# Designing a minibinder for the protease Prp

The target is the ribosomal processing cysteine protease Prp from Bacillota.

Target sequence: MIDIKVERRRKEFVITITGHAQYAEPGKDIVCSAISALFENLIQSIEELTGACIYHDQTEGWHQIYGNHAEDDAILLVESFRLGCMSIASAYPDHVQCAYMKKG

Starting binder: MKEEEALKLLNKMSEKDLGMLVLFVARQLVTEHGVNMTEPTEDTDLFDALVDAVGANDKEAIAKALSNIGDRFGEDLMEKIGAFMKKAAQ

The two are predicted to dock like this:
Amino acid sequence: MIDIKVERRRKEFVITITGHAQYAEPGKDIVCSAISALFENLIQSIEELTGACIYHDQTEGWHQIYGNHAEDDAILLVESFRLGCMSIASAYPDHVQCAYMKKG
Amino acid sequence: MKEEEALKLLNKMSEKDLGMLVLFVARQLVTEHGVNMTEPTEDTDLFDALVDAVGANDKEAIAKALSNIGDRFGEDLMEKIGAFMKKAAQ
């Protein structure tokens, strides 16, 4: 199972992705590939399209983002990422779950 | 590490260093202590306090949050945090 937590504050966000979808073998897992594509697109979009600062750590089964100085444009991209993740979780509920928390 | 020592190191750390500290602590909690970041617990409340303190750039609150994390998870974690902070403060 992939576990996704999107935690948002006023100008900060923390995104944590842990685990594996276990939908198919490595290299053939379309669920893992879909989440990975959304994750990489978010990082690149925030870096190229906004003034927010983003820090991330990635290893097998562990992906995390901390962002700050996030204005409305970066926050919109985070919300878009969350909607994509929720859509995948709805389509593959045995393989992906997504939680959203707005603090402050 | 004592809160006073942590404050001295934090005063030498950039905002980037503090962001990387958040990621370092999160990784230690998950990989070494089995904390599940997707489930709200007392353990994730401790991590959330650190995130809140960093976001506020409140170094006294950061030092307190780190002290509370060390009290919960043990001296070995605090030594690793201290080593990270000392390297960042160089």

Every structure and binding effect described here is computed, not measured.

## Design 1

Does the binder with R27Q and T38S show enhanced predicted affinity over the starting sequence, our first template?

Result: No, diminished. The swaps remove a positive charge from the binder's helix 2 and a methyl group from a loop. Neither template nor variant has a reliably modelled position on the target, so contacts cannot explain the drop. The template stays.

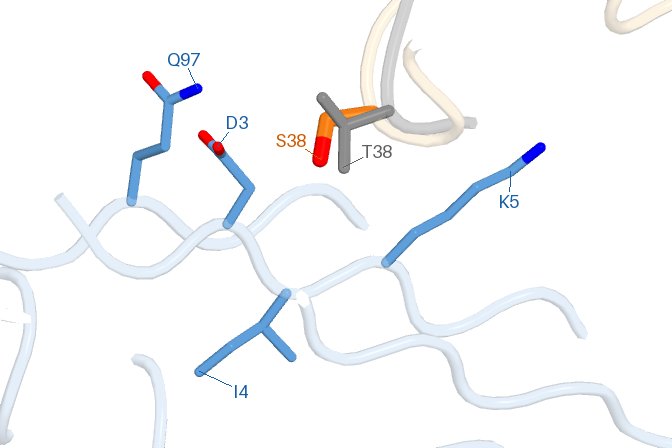
The binder's T38S near target D3, I4, K5 and Q97, with the old side chain gray, the new one orange and target residues blue. Throughout, dashed lines are the polar contacts of just the one model drawn; some don't hold up in repeat predictions, and the text doesn't count them.

## Design 2

Do G19A and G55P push the binder's predicted affinity up or down?

Result: Down. Both replace flexible glycines, in helices 2 and 3 respectively. Proline often disrupts a helix, but with the docking still uncertain, neither swap can be singled out.

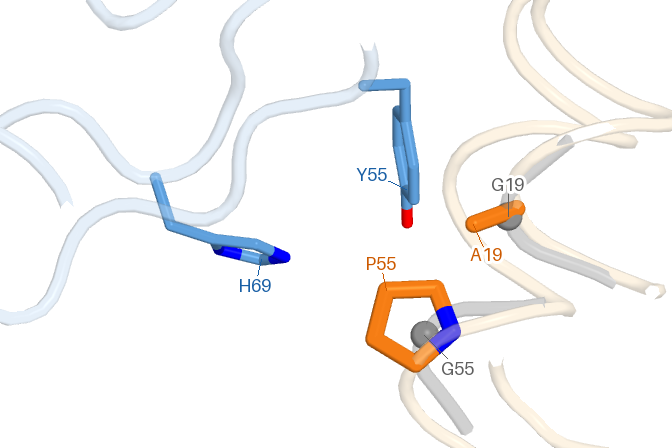
G55P and G19A near target Y55 and H69, with the old binder laid onto the new pose.

## Design 3

Is it correct to say that the E15K, G19N variant is predicted to outperform the template?

Result: Incorrect; it underperforms. Helix 2 has one charge reversed and gains a polar amide in place of glycine. No dependable binding arrangement emerges to show why this hurts.

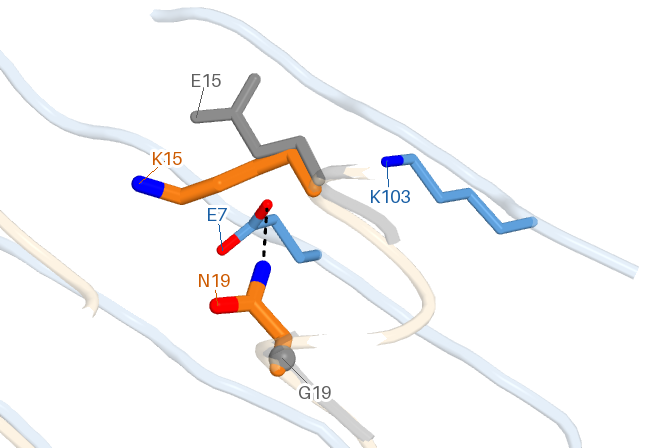
G19N and E15K with target E7 and K103, the old binder superimposed on the new pose.

## Design 4

Could E15T and L23H weaken the modelled interaction with the target?

Result: Yes, they likely weaken it. Helix 2 gives up an acid and trades a greasy leucine for a more polar ring. The binder's placement remains unresolved, and so does the cause.

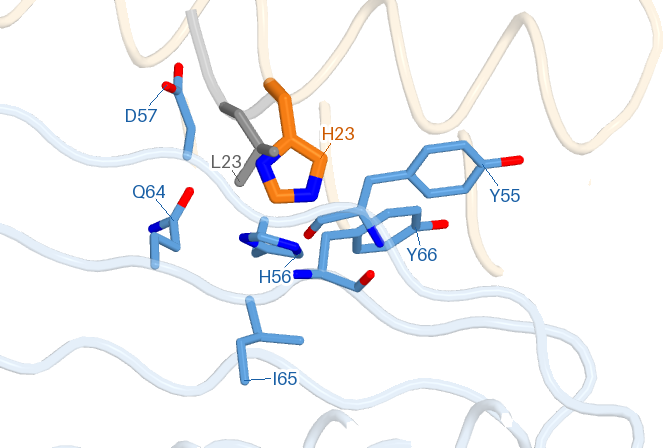
L23H beside target Y55, H56, D57, Q64, I65 and Y66.

## Design 5

Is the L23M, M37D variant expected to keep, gain or lose binding?

Result: It is likely to lose binding. Position 23 in helix 2 stays hydrophobic but becomes more flexible, while loop position 37 turns acidic. There are no trustworthy contacts to separate the two effects.

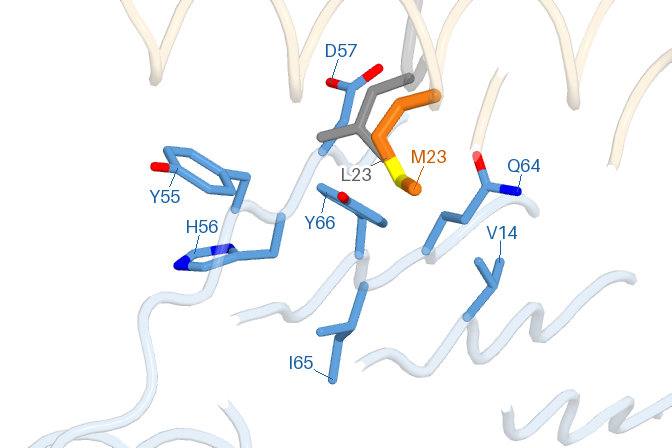
L23M among target residues including V14, Y55, Q64 and Y66.

## Design 6

How does the E15Q, F47H variant compare with the template in predicted affinity?

Result: It falls short. One swap neutralizes an acid in helix 2, and the other puts a smaller, more polar ring in helix 3. Again, the model cannot place the binder with any certainty.

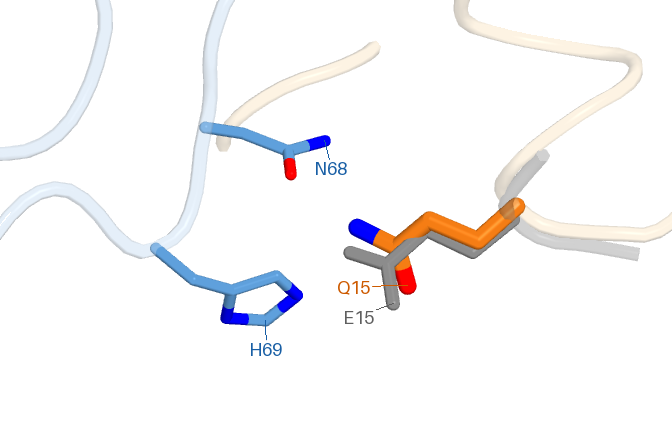
E15Q near target N68 and H69.

## Design 7

Do L23E and V54I enhance the computed affinity over the template?

Result: No, they diminish it. A charge replaces a hydrophobic side chain in helix 2, and helix 3 gains one carbon. The docking is too uncertain to explain the loss, and the starting sequence remains the template.

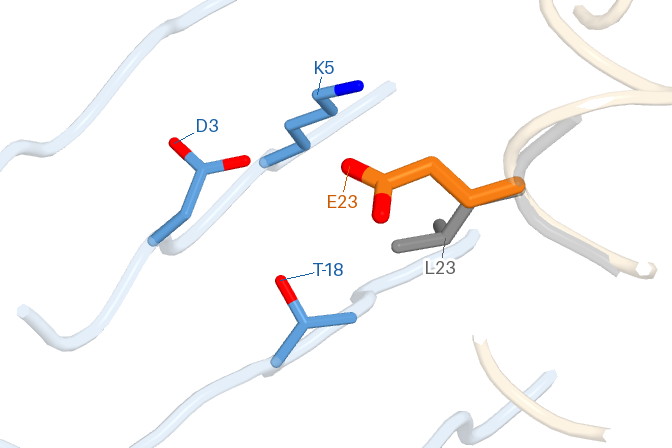
L23E with target D3, K5 and T18, the old binder overlaid on the new pose.

## Design 8

Which way do K16E and D48W move the predicted affinity?

Result: Up, by a wide margin. The binder now settles into a well-defined position. Its W48, in helix 3, hydrogen-bonds to target E7 and lies against target E7, R8, R9, E12, F13, V14 and K103. Its E16, in helix 2, rests on target Y55.

Tryptophan offers a broad ring to cover these mostly strand residues and an NH to donate a hydrogen bond, whereas aspartate could be repelled by the target's glutamates. W48 thus looks like an anchor, although its contribution is not separated from that of E16. Both swaps enter the template.

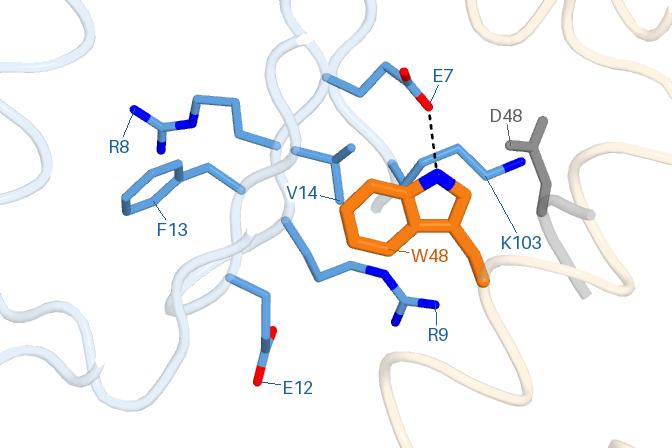
D48W against target E7, R8, R9, E12, F13, V14 and K103.

## Design 9

Is it correct that adding D52Y and A61K gives better predicted binding than the template?

Result: Correct; the variant outperforms it. The binder's D52, in helix 3, forms a salt bridge with target R9 but sits near the like charge of target E12. Tyrosine removes that repulsion and lies against target R9 and R10, as suits an aromatic ring among arginines. Target R9 also finds new partners, a hydrogen bond from binder T44 and a salt bridge from binder D45.

Binder M37 loses its contact with target E7, and W48 those with target R8 and K103. Position 61, in helix 4, makes no lasting contact before or after, so Y52 is the likelier, though unproven, cause. Both swaps are carried forward.

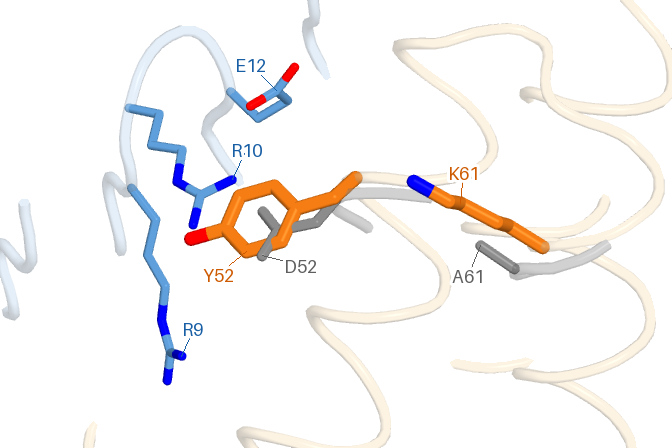
D52Y and A61K, shown with target R9, R10 and E12.

## Design 10

Might G19M and F47Q weaken the predicted interaction?

Result: Yes, severely. In the template, binder G19 only grazes target Y55 and Y66, while binder F47 rests on target V14. The variant no longer docks convincingly. Methionine may crowd the tyrosines, and glutamine is probably a poor substitute for a hydrophobic ring against valine. The template is unchanged.

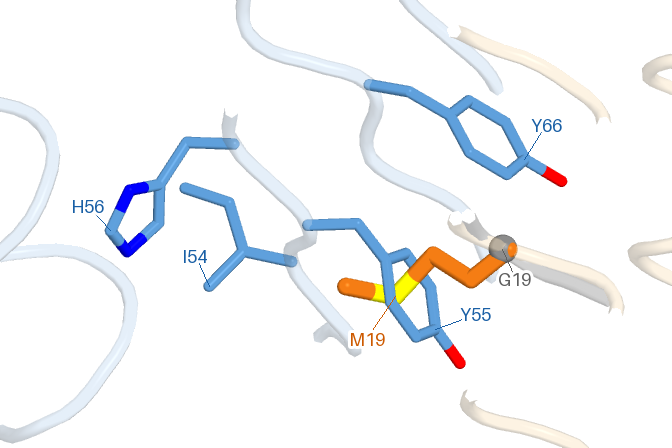
G19M near target I54, Y55, H56 and Y66, with the variant laid onto the earlier design's pose.

## Design 11

With R27M and Y52D, should we expect the binder to keep, gain or lose binding?

Result: It is likely to lose a great deal. The template's R27 does three jobs: a salt bridge with target D57, a hydrogen bond to target T59 and packing against target W62. Methionine could supply only the packing. Y52D meanwhile removes the ring from target R9 and R10. The variant has no reliable placement, and either swap could contribute.

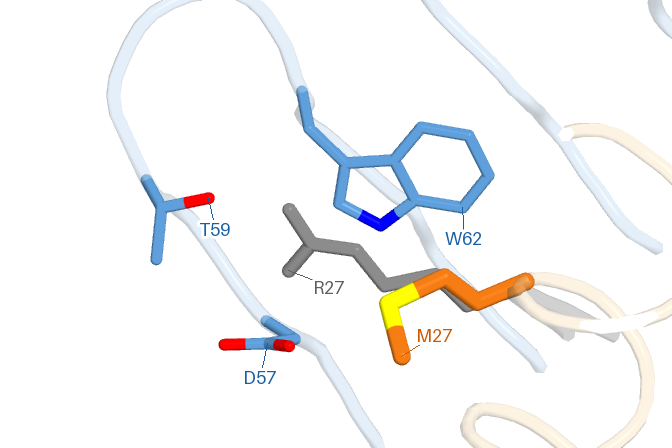
R27M beside target D57, T59 and W62.

## Design 12

How does the modelled affinity of the G19L, Y52E variant compare with the template's?

Result: It falls far short, and the docking becomes uncertain. Leucine adds bulk where the binder's glycine just reaches target Y55 and Y66. Glutamate replaces the ring lying on target R9 and R10 and may revive the repulsion with target E12.

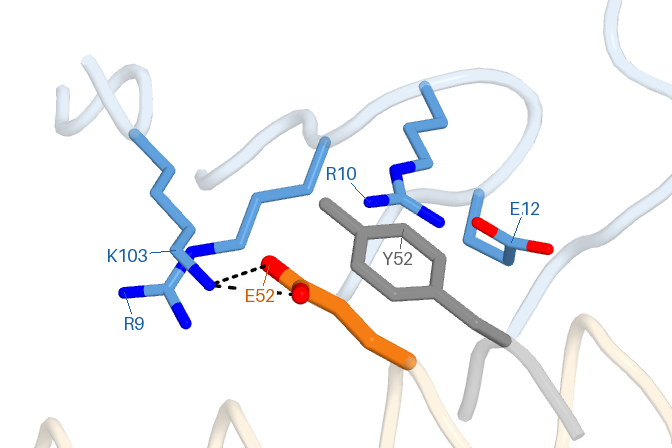
Y52E with target R9, R10, E12 and K103.

## Design 13

Does the V30I, Y52E variant show enhanced predicted affinity over the template?

Result: No, diminished. Binder position 30, in helix 2, contacts target W62 as either valine or isoleucine. E52, however, only skims target R9 and E12, replacing tyrosine's packing on both arginines. Binder T44 loses its hydrogen bond to target R9, though M37 regains target E7.

The lost ring is the more plausible culprit. Y52E also appears in design 12, whose larger drop suggests that G19L is less well tolerated than V30I.

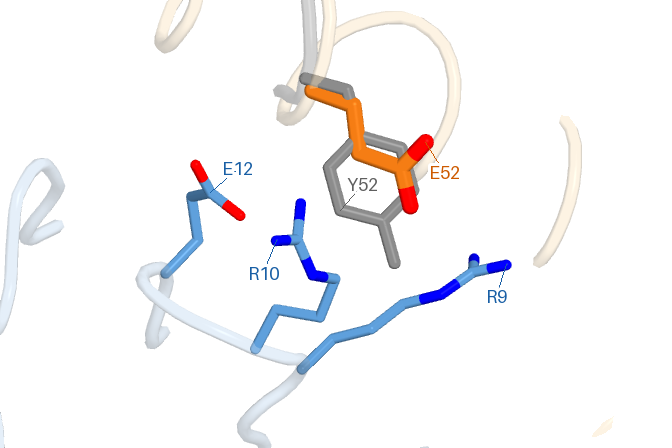
Y52E near target R9, R10 and E12.

## Design 14

Do A26I and D45N raise or lower the computed affinity?

Result: They lower it. The binder's D45, in helix 3, forms salt bridges with target R9 and K103; neutral asparagine keeps only a hydrogen bond to R9. In helix 2, A26 brushes target Q64, and isoleucine adds only glancing contacts with target V14 and T16. Binder L23 also slips off target I65, and T38 off target A99 and M101. The missing charge is a reasonable suspect.

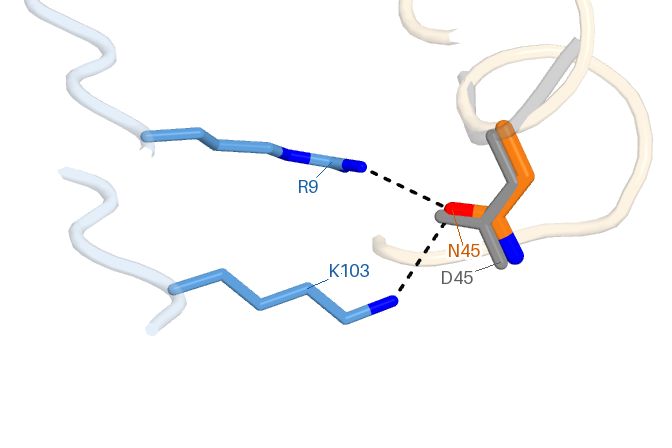
D45N beside target R9 and K103.

## Design 15

Would it be correct to say that D45F and F47Y improve on the template's predicted binding?

Result: Incorrect; the variant underperforms badly. F45 gives up both salt bridges and finds no stable contact in return. Where binder F47 rests firmly on target V14, tyrosine only grazes target V14 and Q64, perhaps because its hydroxyl fits poorly. The binder also loses L23's contact with target I65 and T44's hydrogen bond to target R9.

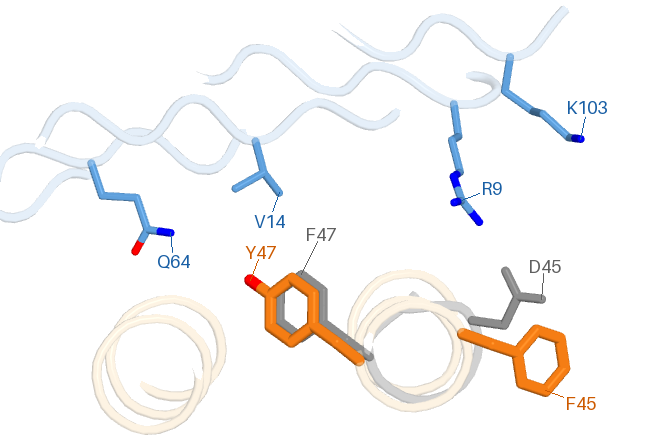
D45F and F47Y with target R9, V14, Q64 and K103.

## Design 16

Could A26I and D45E weaken the modelled interaction?

Result: Unlikely; it should stay similar. Binder E45 preserves the salt bridges with target R9 and K103, and I26 now presses on target Q64. Against that, binder L23 leaves target I65, W48 leaves target F13, and T44 loses its bond to target R9.

This design differs from design 14 only at position 45, so its better showing suggests that the negative charge matters there. With no clear gain, the template stays.

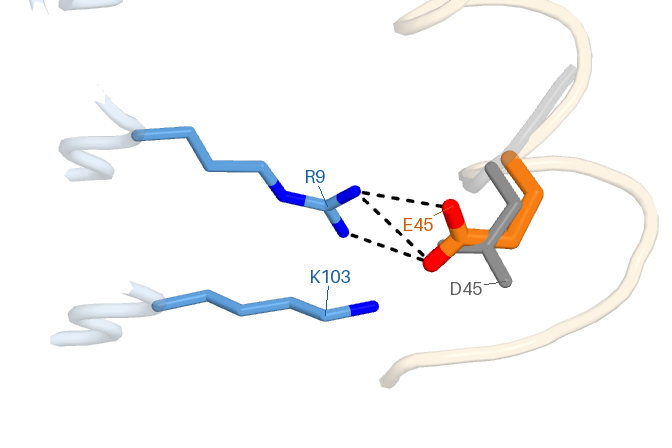
D45E beside target R9 and K103.

## Design 17

Is the G19S, M20I variant predicted to keep, gain or lose binding?

Result: It is likely to lose heavily. Binder S19 sits more closely against target Y55 and Y66 than glycine does, but I20 loses methionine's light touch on target Y55 and H56. Gone too are the hydrogen bond from binder G55's backbone to target H69, T44's bond to target R9 and L23's contact with target I65.

Even a small side chain at 19 may wedge the surfaces apart, although I20 could also be responsible. More contact at one position need not mean a better interface.

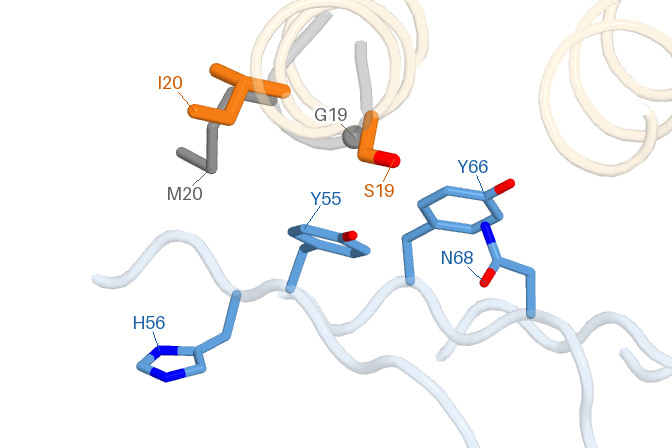
G19S and M20I near target Y55, H56, Y66 and N68.

## Design 18

Where does the L23Y, V30Y variant stand against the template in predicted affinity?

Result: Far below it. The template's L23 nestles among target Y55, H56, Q64, I65 and Y66, and its V30 meets target W62. With two tyrosines, the binder has no dependable docked position. One or both rings are probably too bulky for places that compact hydrophobic side chains already fill.

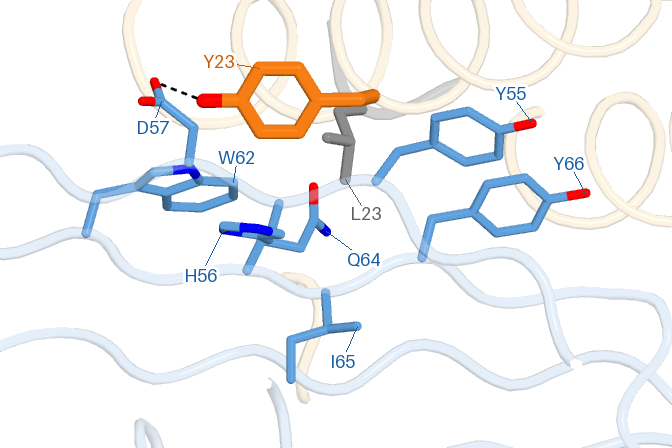
L23Y among target residues including Y55, H56, W62, Q64 and Y66.

## Design 19

Do M20Q and V30I enhance the predicted affinity over the template?

Result: Yes, they enhance it. Binder M20 makes only slight contact with target Y55 and H56, whereas glutamine's amide hydrogen-bonds to the backbone of target H56. I30 keeps valine's contact with target W62, and binder L23 now also reaches target D57.

The new hydrogen bond is an appealing explanation, since it engages a polar backbone group that methionine serves poorly, but neither swap is tested alone. Both are kept.

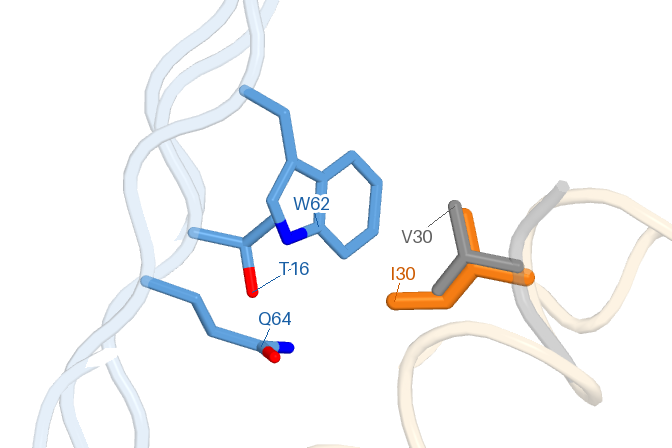
V30I near target T16, W62 and Q64.

## The resulting binder

Design 19 is the best overall, with far better predicted binding than the start and a confidently modelled interface. It carries K16E, M20Q, V30I, D48W, D52Y and A61K.

Final sequence: MKEEEALKLLNKMSEEDLGQLVLFVARQLITEHGVNMTEPTEDTDLFWALVYAVGANDKEKIAKALSNIGDRFGEDLMEKIGAFMKKAAQ

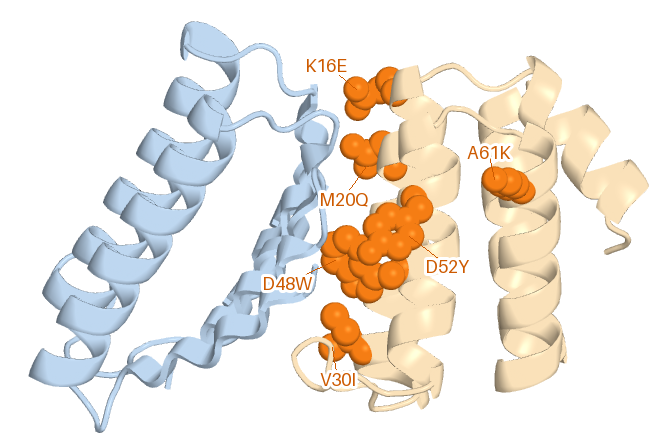
The whole final complex, with the target pale blue, the binder pale orange and side chains that differ from the start as orange spheres.

## What this target wants

On the binder's helix 3, the predictions favor tryptophan at 48, spread across target E7, R9 and E12 through V14, and tyrosine at 52 against target R9 and R10. They favor an acid at 45 to pair with target R9 and K103, and phenylalanine at 47 over target V14.

On helix 2, they favor leucine at 23 between the target's Y55 and Y66 strands, arginine at 27 for target D57, T59 and W62, and valine or isoleucine at 30 against W62. Glutamine at 20 supplies a hydrogen bond to the target's backbone, and glutamate at 16 meets target Y55. Binder V22, V51 and V54 add packing around target Y66.

The predictions argue against acids at binder positions 48 and 52, neutral residues at 45, polar replacements at 47, bulky rings at 23 and 30, and anything larger than glycine at 19. Because every design changes two residues at once, these preferences remain inferences.